Mutating a minibinder against an archaeal DUF3368 protein

The target was a DUF3368 domain-containing protein from a Candidatus Lokiarchaeota archaeon: MKIVISDASMLILVSKLDILDTMLVTFGSIIIPEGVRVEVVDRGKEGKKMDALLVEKRINDGKILVKRFSKDDEKNKLMNDFNIHSGEAEAILLYLEEKADLLGTDDYQTLKTCKILNIHYFTTPLFLLQGHINQNIEKAFALRKLERLSKLGWYKDEIIGYFTNAIKNVKW

The starting design was a 67-residue minibinder: QKLSLAFANEIIKQLFIWFEIFYKNTKDKGKNKKQLKPILKLKEQLKKSFKDNDDDDDDDDLWFKKR

The two are predicted to dock like this:
């Protein structure tokens, strides 16, 4: 069984794109740190966000596993050394502690930290491309989600263009 | 607009890592080959597209719009 961890950025983004369940089917389950649950579920419910309720339901269903983290000194050091927020630092430390296989992130500073620490990561566009290569995600579905991702403004147009072209031209 | 060689290599590296984690050690050799072929084709296309104009040093992450 493979261990996949998500930070808050990815969890929020895949919920906005309506692909959270696609990701959960792909991996079976994912793990998030408690600080990510607090940010996405508790604070999202205060803002009456629909994605908070979906994430909470998938936690209750056992598809999203929540892990507590108690090494505050290590978390604070990582936050300072790499200029990342608490939830991202928790996700990275959880990855290391659980000897996880992948860390999902759509956050710039977290992505840079993963490269420096040689953490195996993925982003939402990479998930869509790899999912299509693996024949778990249909071409038209992936392209529609990339178009919606482009409109959200998180990713540079060149990035959207690269993944769009790669998906269109997959050959087995 | 032009993507750097460094970015394209990073994406291909991540596709290979995913393949190694989930597919490389499966006993279904045909399925294994089918998952690998698109990655190898992207790598081949990279060699053709970027022969002479790599080395911008933008290891800076080009993924995201600045906010």
């Amino acid at each position: 069984m493979k261990i996949v961890i998500s930070d808050a950025s990815m969890l929020i983004l895949v919920s906005k794109l309506d692909i959270l369940d696609t990701m959960l089917v792909t991996f079976g389950s994912i793990i998030i740190p408690e600080g990510v649950r607090v940010e996405v579920v508790d604070r999202g419910k205060e803002g009456k966000k629909m994605d908070a309720l979906l994430v909470e339901k998938r936690i209750n269903d056992g598809k999203i596993l929540v892990k507590r983290f108690s090494k505050d000194d290590e978390k604070n050091k990582l936050m300072n050394d790499f200029n990342i927020h608490s939830g991202e630092a928790e996700a990275i430390l959880l990855y290391l502690e659980e000897k996880a296989d992948l860390l999902g992130t759509d956050d710039y500073q977290t992505l840079k930290t993963c490269k420096i620490l040689n953490i195996h990561y993925f982003t939402t566009p990479l998930f869509l491309l790899q999912g299509h290569i693996n024949q778990n995600i249909e071409k038209a579905f992936a392209l529609r989600k990339l178009e919606r991702l482009s409109k959200l403004g998180w990713y540079k147009d060149e990035i959207i263009g690269y993944f769009t072209n790669a998906i269109k031209n997959v050959k087995w | 607009q032009k993507l750097s060689l460094a970015f394209a290599n990073e994406i291909i590296k991540q596709l290979f890592i995913w393949f190694e984690i989930f597919y490389k050690n499966t006993k279904d050799k045909g399925k294994n080959k089918k998952q690998l072929k698109p990655i190898l084709k992207l790598k081949e296309q990279l060699k053709k597209s970027f022969k002479d104009n790599d080395d911008d040093d933008d290891d800076d992450d080009l993924w995201f719009k600045k906010r």

The binder's first helix ran from target Tyr162 and Phe163, past Leu126 and Ile133, to Phe27 and Leu102. Its second helix met target Asn134 and Trp172, and its tail lay along target Tyr108 and Trp154 to Lys156. All structures and binding effects here, however believable, were computed and never measured. Each step mutated the working design, meaning the best binder so far.

Step 1 changed Gln14 to Val, Trp18 to Tyr and Ile21 to Glu, and predicted binding was greatly reduced. Ile21 had rested against target Lys2, Asp101 and Leu102, whereas Glu lost that fit and brought a negative charge near Asp101, a likely source of repulsion. Val14 and Tyr18 kept their packing partners, though the hydrogen bond from Trp18 to target Asn134 was gone.

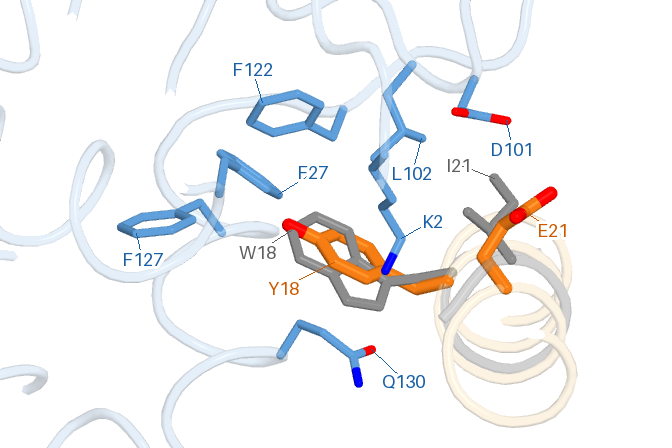
Trp18 to Tyr and Ile21 to Glu (old side chains gray, new orange) with target Phe27, Asp101 and Leu102 (blue). Dashes in these pictures mark polar contacts in a single prediction; the text follows the consensus of the predictions, so the two can differ.

In step 2, Ile12 to Ala, Leu15 to Met and Phe64 to Ala came out behind in the prediction. Position 12 had no stable partner, but Met15 lost target Gln130 and Ile133, and Ala64 no longer reached target Asp106 and Asp107. Binder Trp63 also lost its backbone bond to target Lys156, suggesting a loosened tail.

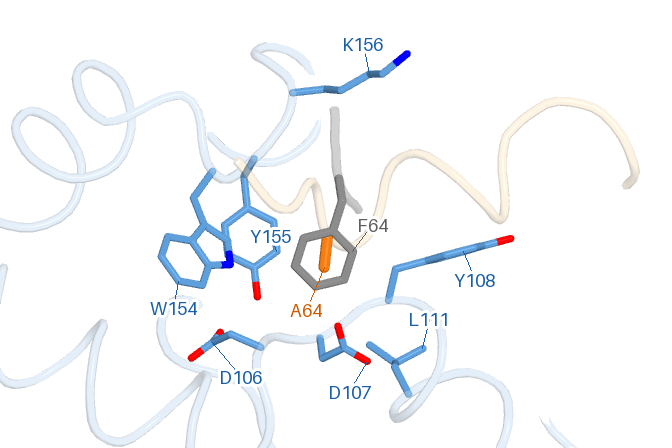
Phe64 to Ala beside target Asp106, Asp107, Tyr108 and Tyr155.

Step 3, Glu10 to His, Leu15 to Tyr and Trp18 to Leu, was predicted to be very harmful. The binder could not be placed reliably, so its new contacts were unknown. Plausibly, Leu was too small to replace Trp against target Phe27, Leu102 and Phe122, or Tyr crowded the target helix around Leu129.

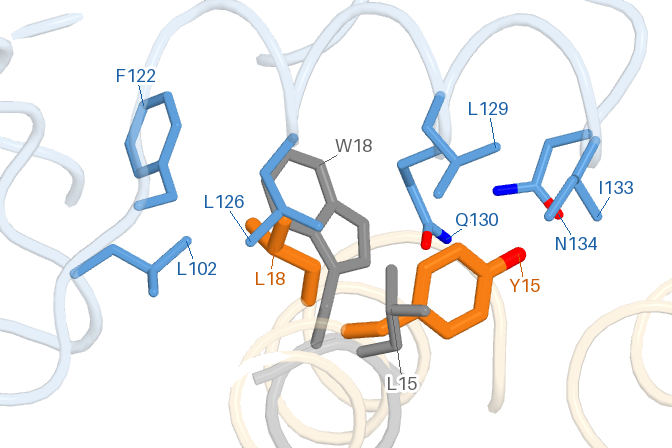
Trp18 to Leu and Leu15 to Tyr near target Leu102, Phe122 and Leu129.

Predicted binding was essentially unchanged in step 4, by Tyr23 to His, Lys37 to Glu and Phe64 to Leu. His23 preserved the hydrogen bond to target Asn134, and Leu64 covered the same surface as Phe plus target Trp154. Glu37 gave up a bond to the backbone of target Trp172. The starting sequence remained the working design.

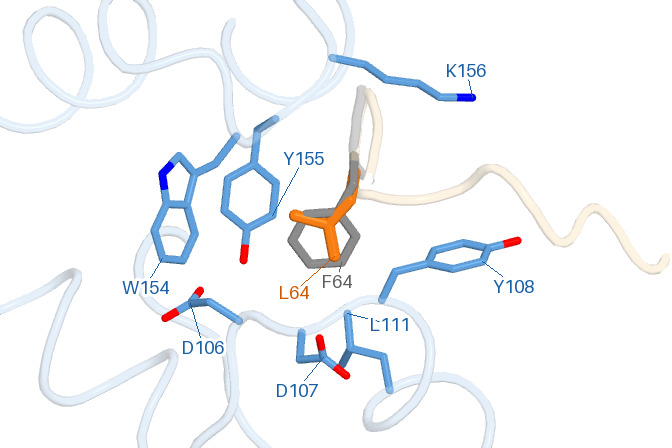
Phe64 to Leu among target Tyr108, Trp154 and Tyr155.

Step 5 brought Leu3 to Pro, Gln35 to Ile and Pro38 to Ala, and the modelled interface improved, making this the working design. Each new residue actually touched less: Pro3 kept target Tyr162, Ile35 kept target Asn134 without the hydrogen bonds, and Ala38 kept target Trp172. However, binder Lys31 and Lys41 gained bonds to the target backbone at Asn134 and Trp172. Removing a proline may have let the second helix settle better, though no mutation was tested alone.

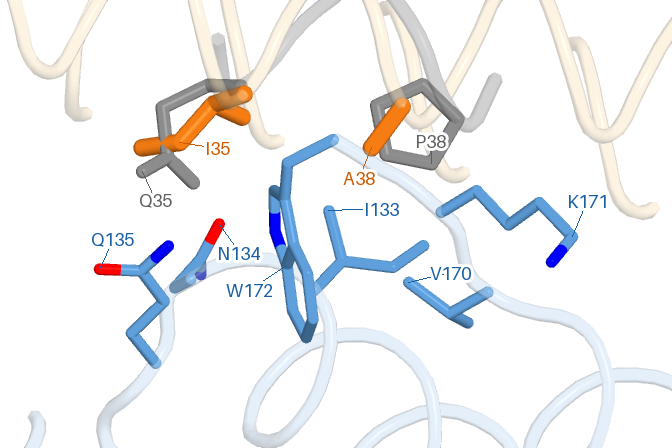
Pro38 to Ala and Gln35 to Ile near target Ile133, Asn134 and Trp172.

In step 6, Gln1 to Ser, Ser49 to Glu and Leu62 to Asp were predicted to be helpful, and all were carried forward. Leu62 had only grazed the target, while Asp lay against target Tyr108 and Lys156 and made a backbone hydrogen bond to the latter. An acid should suit that lysine's surroundings. Ser1 and Glu49 made only faint contact, but their contribution could not be excluded.

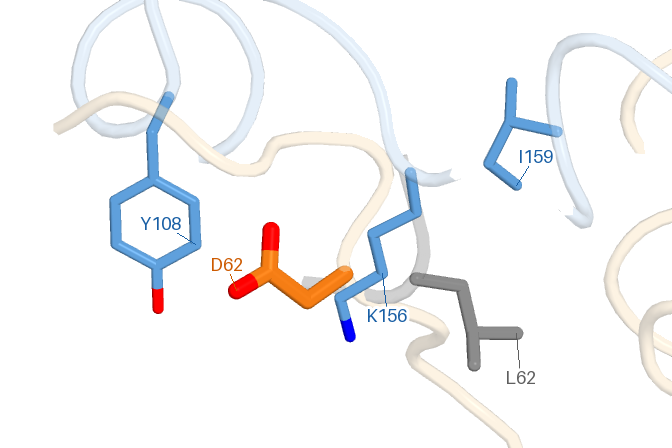
Leu62 to Asp with target Tyr108, Lys156 and Ile159.

Step 7, Lys2 to Arg, Tyr23 to Phe and Lys65 to Pro, came out level in the prediction and was not kept. Proline has neither an amide hydrogen nor a charge, so it lost the backbone bond to target Trp154 and the salt bridge to target Asp157. Its new contacts with target Asp106 and Leu111 may have compensated. Phe23 lost a bond to target Asn136, and Arg2 stayed off the interface.

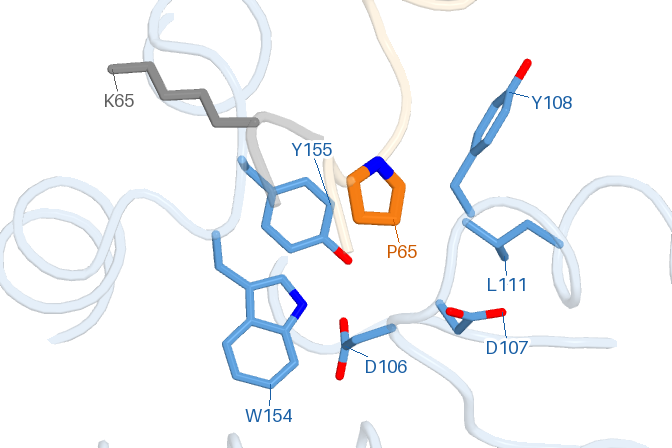
Lys65 to Pro near target Asp106, Leu111 and Tyr155, with the old binder overlaid on the new pose.

Step 8 combined Ile11 to Val, Phe50 to Tyr and Lys65 to Pro, and was predicted to be harmless, without displacing the working design. The smaller Val11 still reached target Tyr162 and Phe163, and position 50 had no lasting contact. Pro65 this time sat against target Tyr155 and Lys156.

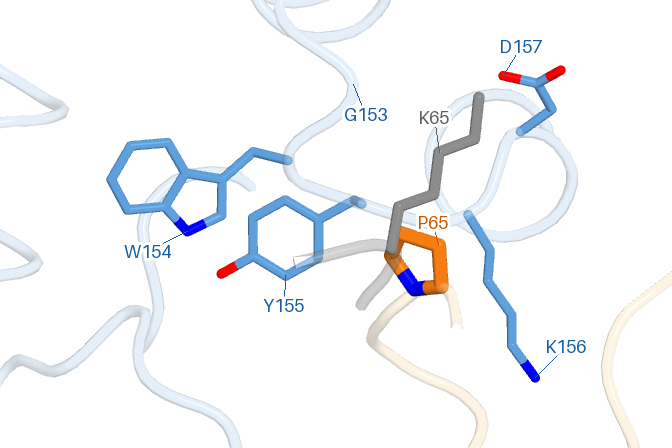
Lys65 to Pro along target Gly153 to Asp157.

With Ile11 to Val, Leu46 to Val and Lys65 to Pro in step 9, predicted binding again held steady, and nothing was kept. Val46 merely brushed target Tyr162, and Pro65 retained only target Tyr155. The repeated tolerance of proline suggested that the polar bonds of Lys65 were dispensable.

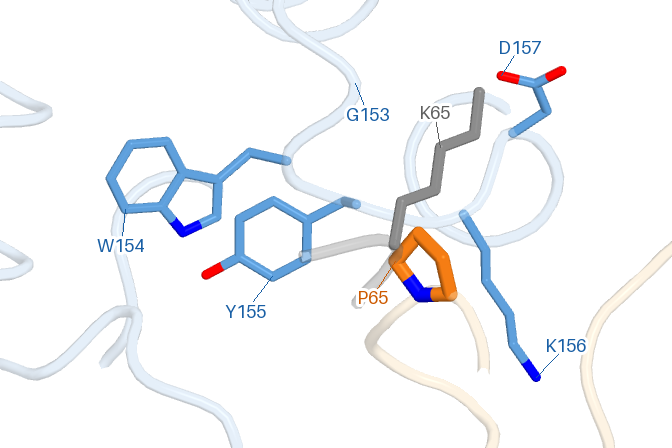
Lys65 to Pro beside target Trp154, Tyr155 and Lys156.

Step 10, Ser1 to Thr, Leu15 to Lys and Lys31 to Glu, was expected to hurt badly. Leu15 had nestled among target Leu129, Gln130 and Ile133. Lys formed hydrogen bonds to target Gln130 and the Leu126 backbone but abandoned Leu129 and Ile133, and those bonds probably could not pay for a charge in a greasy patch. Glu31 also lost the bond to target Asn134.

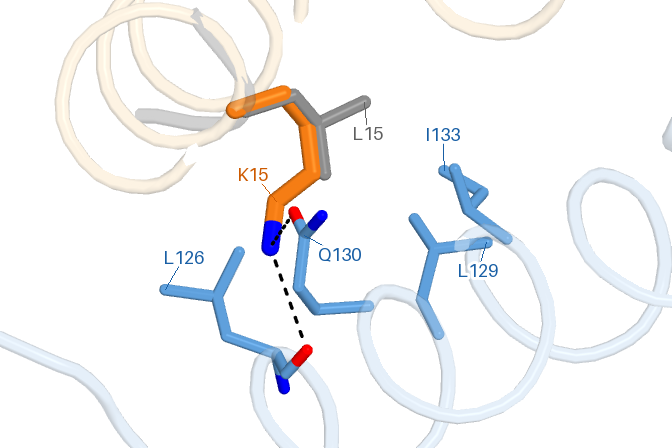
Leu15 to Lys among target Leu126, Leu129, Gln130 and Ile133.

After Phe7 to Leu, Glu10 to Gln and Phe64 to Leu in step 11, the modelled interface deteriorated. Leu7 lost target Phe163 and Leu64 lost target Leu111. Gln10 traded a hydrogen bond with target Tyr121 for one with target Lys115, while removing a negative charge beside that lysine. These modest losses may have added up.

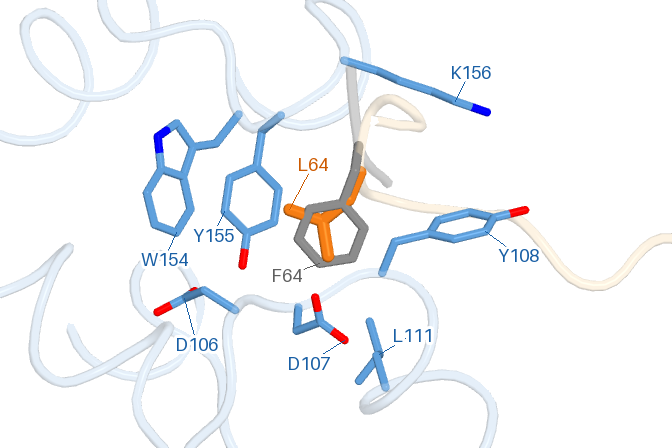
Phe64 to Leu near target Tyr108, Leu111 and Tyr155.

Step 12 changed Ser1 to Pro, Pro3 to Gly and Ile39 to Lys, and predicted binding was reduced. Gly3 let go of target Glu158 and Tyr162. Lys39 gained hydrogen bonds to target Gln130 and Asn134, but binder Leu15 lost target Leu129 and Gln130, so the new polar bonds may have come at the expense of more useful packing.

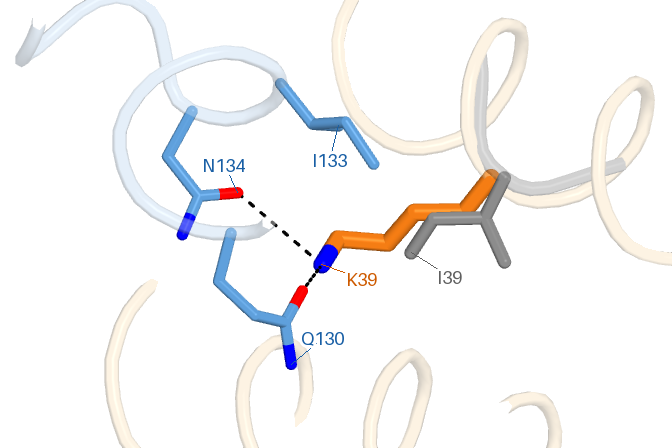
Ile39 to Lys with target Gln130, Ile133 and Asn134.

In step 13, Tyr23 to Asp, Lys65 to Leu and Arg67 to Lys were expected neither to help nor to hurt, and were dropped. Leu65 kept the backbone bond to target Trp154 without the salt bridge, and Lys67 still met target Tyr108. Asp23 largely withdrew from target Asn134 at no evident cost.

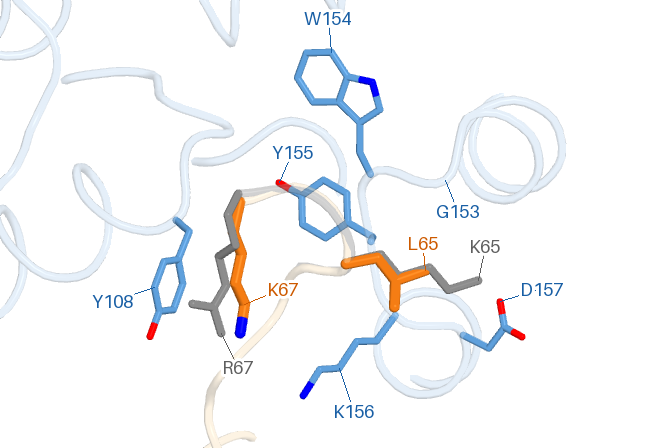
Lys65 to Leu and Arg67 to Lys near target Tyr108, Trp154 and Asp157.

Step 14, Gln45 to Met, Phe64 to Tyr and Lys66 to Met, left predicted binding about the same and the working design in place. Tyr64 held only target Tyr108 and Tyr155, Met45 settled against target Asn169, and Met66 found no partner. Ala64 had kept those same tyrosines in a design that fell behind, so contacts at position 64 alone did not explain the difference.

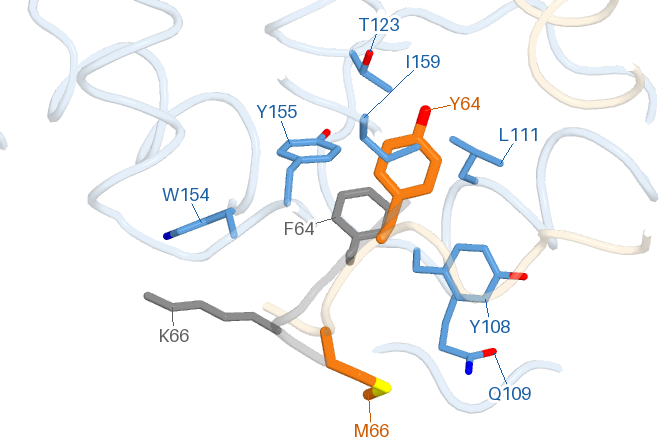
Phe64 to Tyr and Lys66 to Met with target Tyr108, Leu111 and Tyr155.

Leu15 to Ala, Ile35 to Leu and Phe64 to Asp, in step 15, came out far behind in the prediction. Ala15 was too short to reach target Leu129 and Ile133. Asp64 kept only target Tyr108, perhaps repelled by target Asp106 and Asp107, while Leu35 still touched target Asn134. Losing either hydrophobic anchor, or both, could have caused the drop.

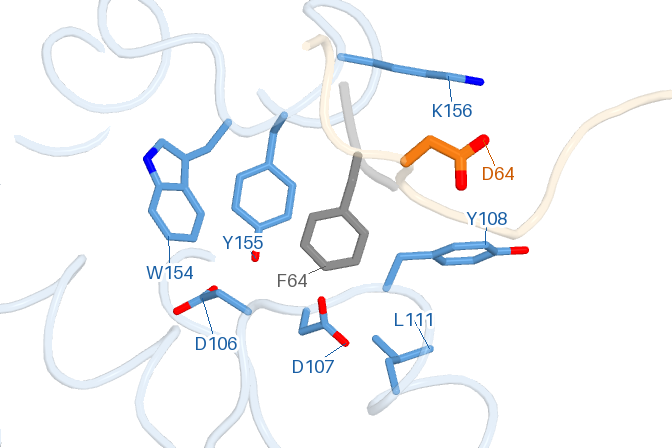
Phe64 to Asp beside target Asp106, Asp107 and Tyr108.

Step 16 made Phe7 to Leu, Phe22 to Met and Ala38 to Val, a set predicted to be harmless but not adopted. Leu7 lost target Tyr162 and Phe163, and Met22 lost target Leu102. Val38 added target Ile133 and Val170, possibly balancing those losses.

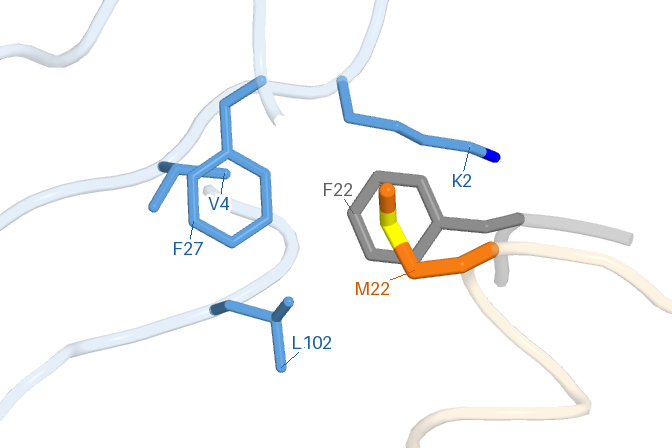
Phe22 to Met near target Lys2, Phe27 and Leu102.

With Ile11 to Val, Gln14 to Arg and Asp60 to Val in step 17, the modelled interface was about as good as before. Arg14 still lay against target Tyr121 and Leu126, presumably through its long aliphatic stem, and Val11 kept its aromatic partners. Val60 gave up a salt bridge with target Lys115 without an apparent penalty.

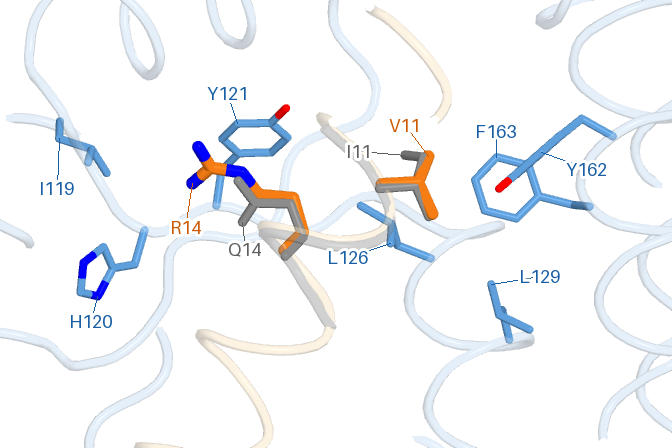
Gln14 to Arg and Ile11 to Val near target Tyr121, Leu126, Tyr162 and Phe163.

The best design overall came from step 6 and carried Gln1 to Ser, Leu3 to Pro, Gln35 to Ile, Pro38 to Ala, Ser49 to Glu and Leu62 to Asp: SKPSLAFANEIIKQLFIWFEIFYKNTKDKGKNKKILKAILKLKEQLKKEFKDNDDDDDDDDDWFKKR

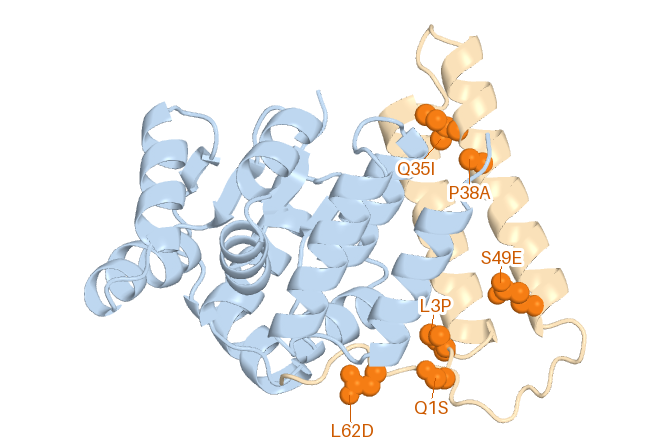
The final complex, with the target pale blue, the binder pale orange and the mutated side chains as orange spheres.

For this target, the predictions favored a hydrophobic face on the binder's first helix: Phe7 and Ile or Val at 11 against target Tyr162 and Phe163, Leu15 against target Leu129 and Ile133, and Trp18, Ile21 and Phe22 around target Phe27 and Leu102. Every design that replaced binder Leu15 or Trp18 fell behind, although always with other mutations present. In the binder's tail, they favored keeping Trp63, which was never varied, and a bulky Phe, Leu or Tyr at 64. The gains came in sets that included a proline-free position 38 and Asp62 beside target Lys156, while binder positions 23 and 65 were permissive. The predictions argued against a charged or tiny side chain at binder position 15, acids at 21 or 64 near the target's aspartates, and hydrogen bonds gained by sacrificing hydrophobic packing.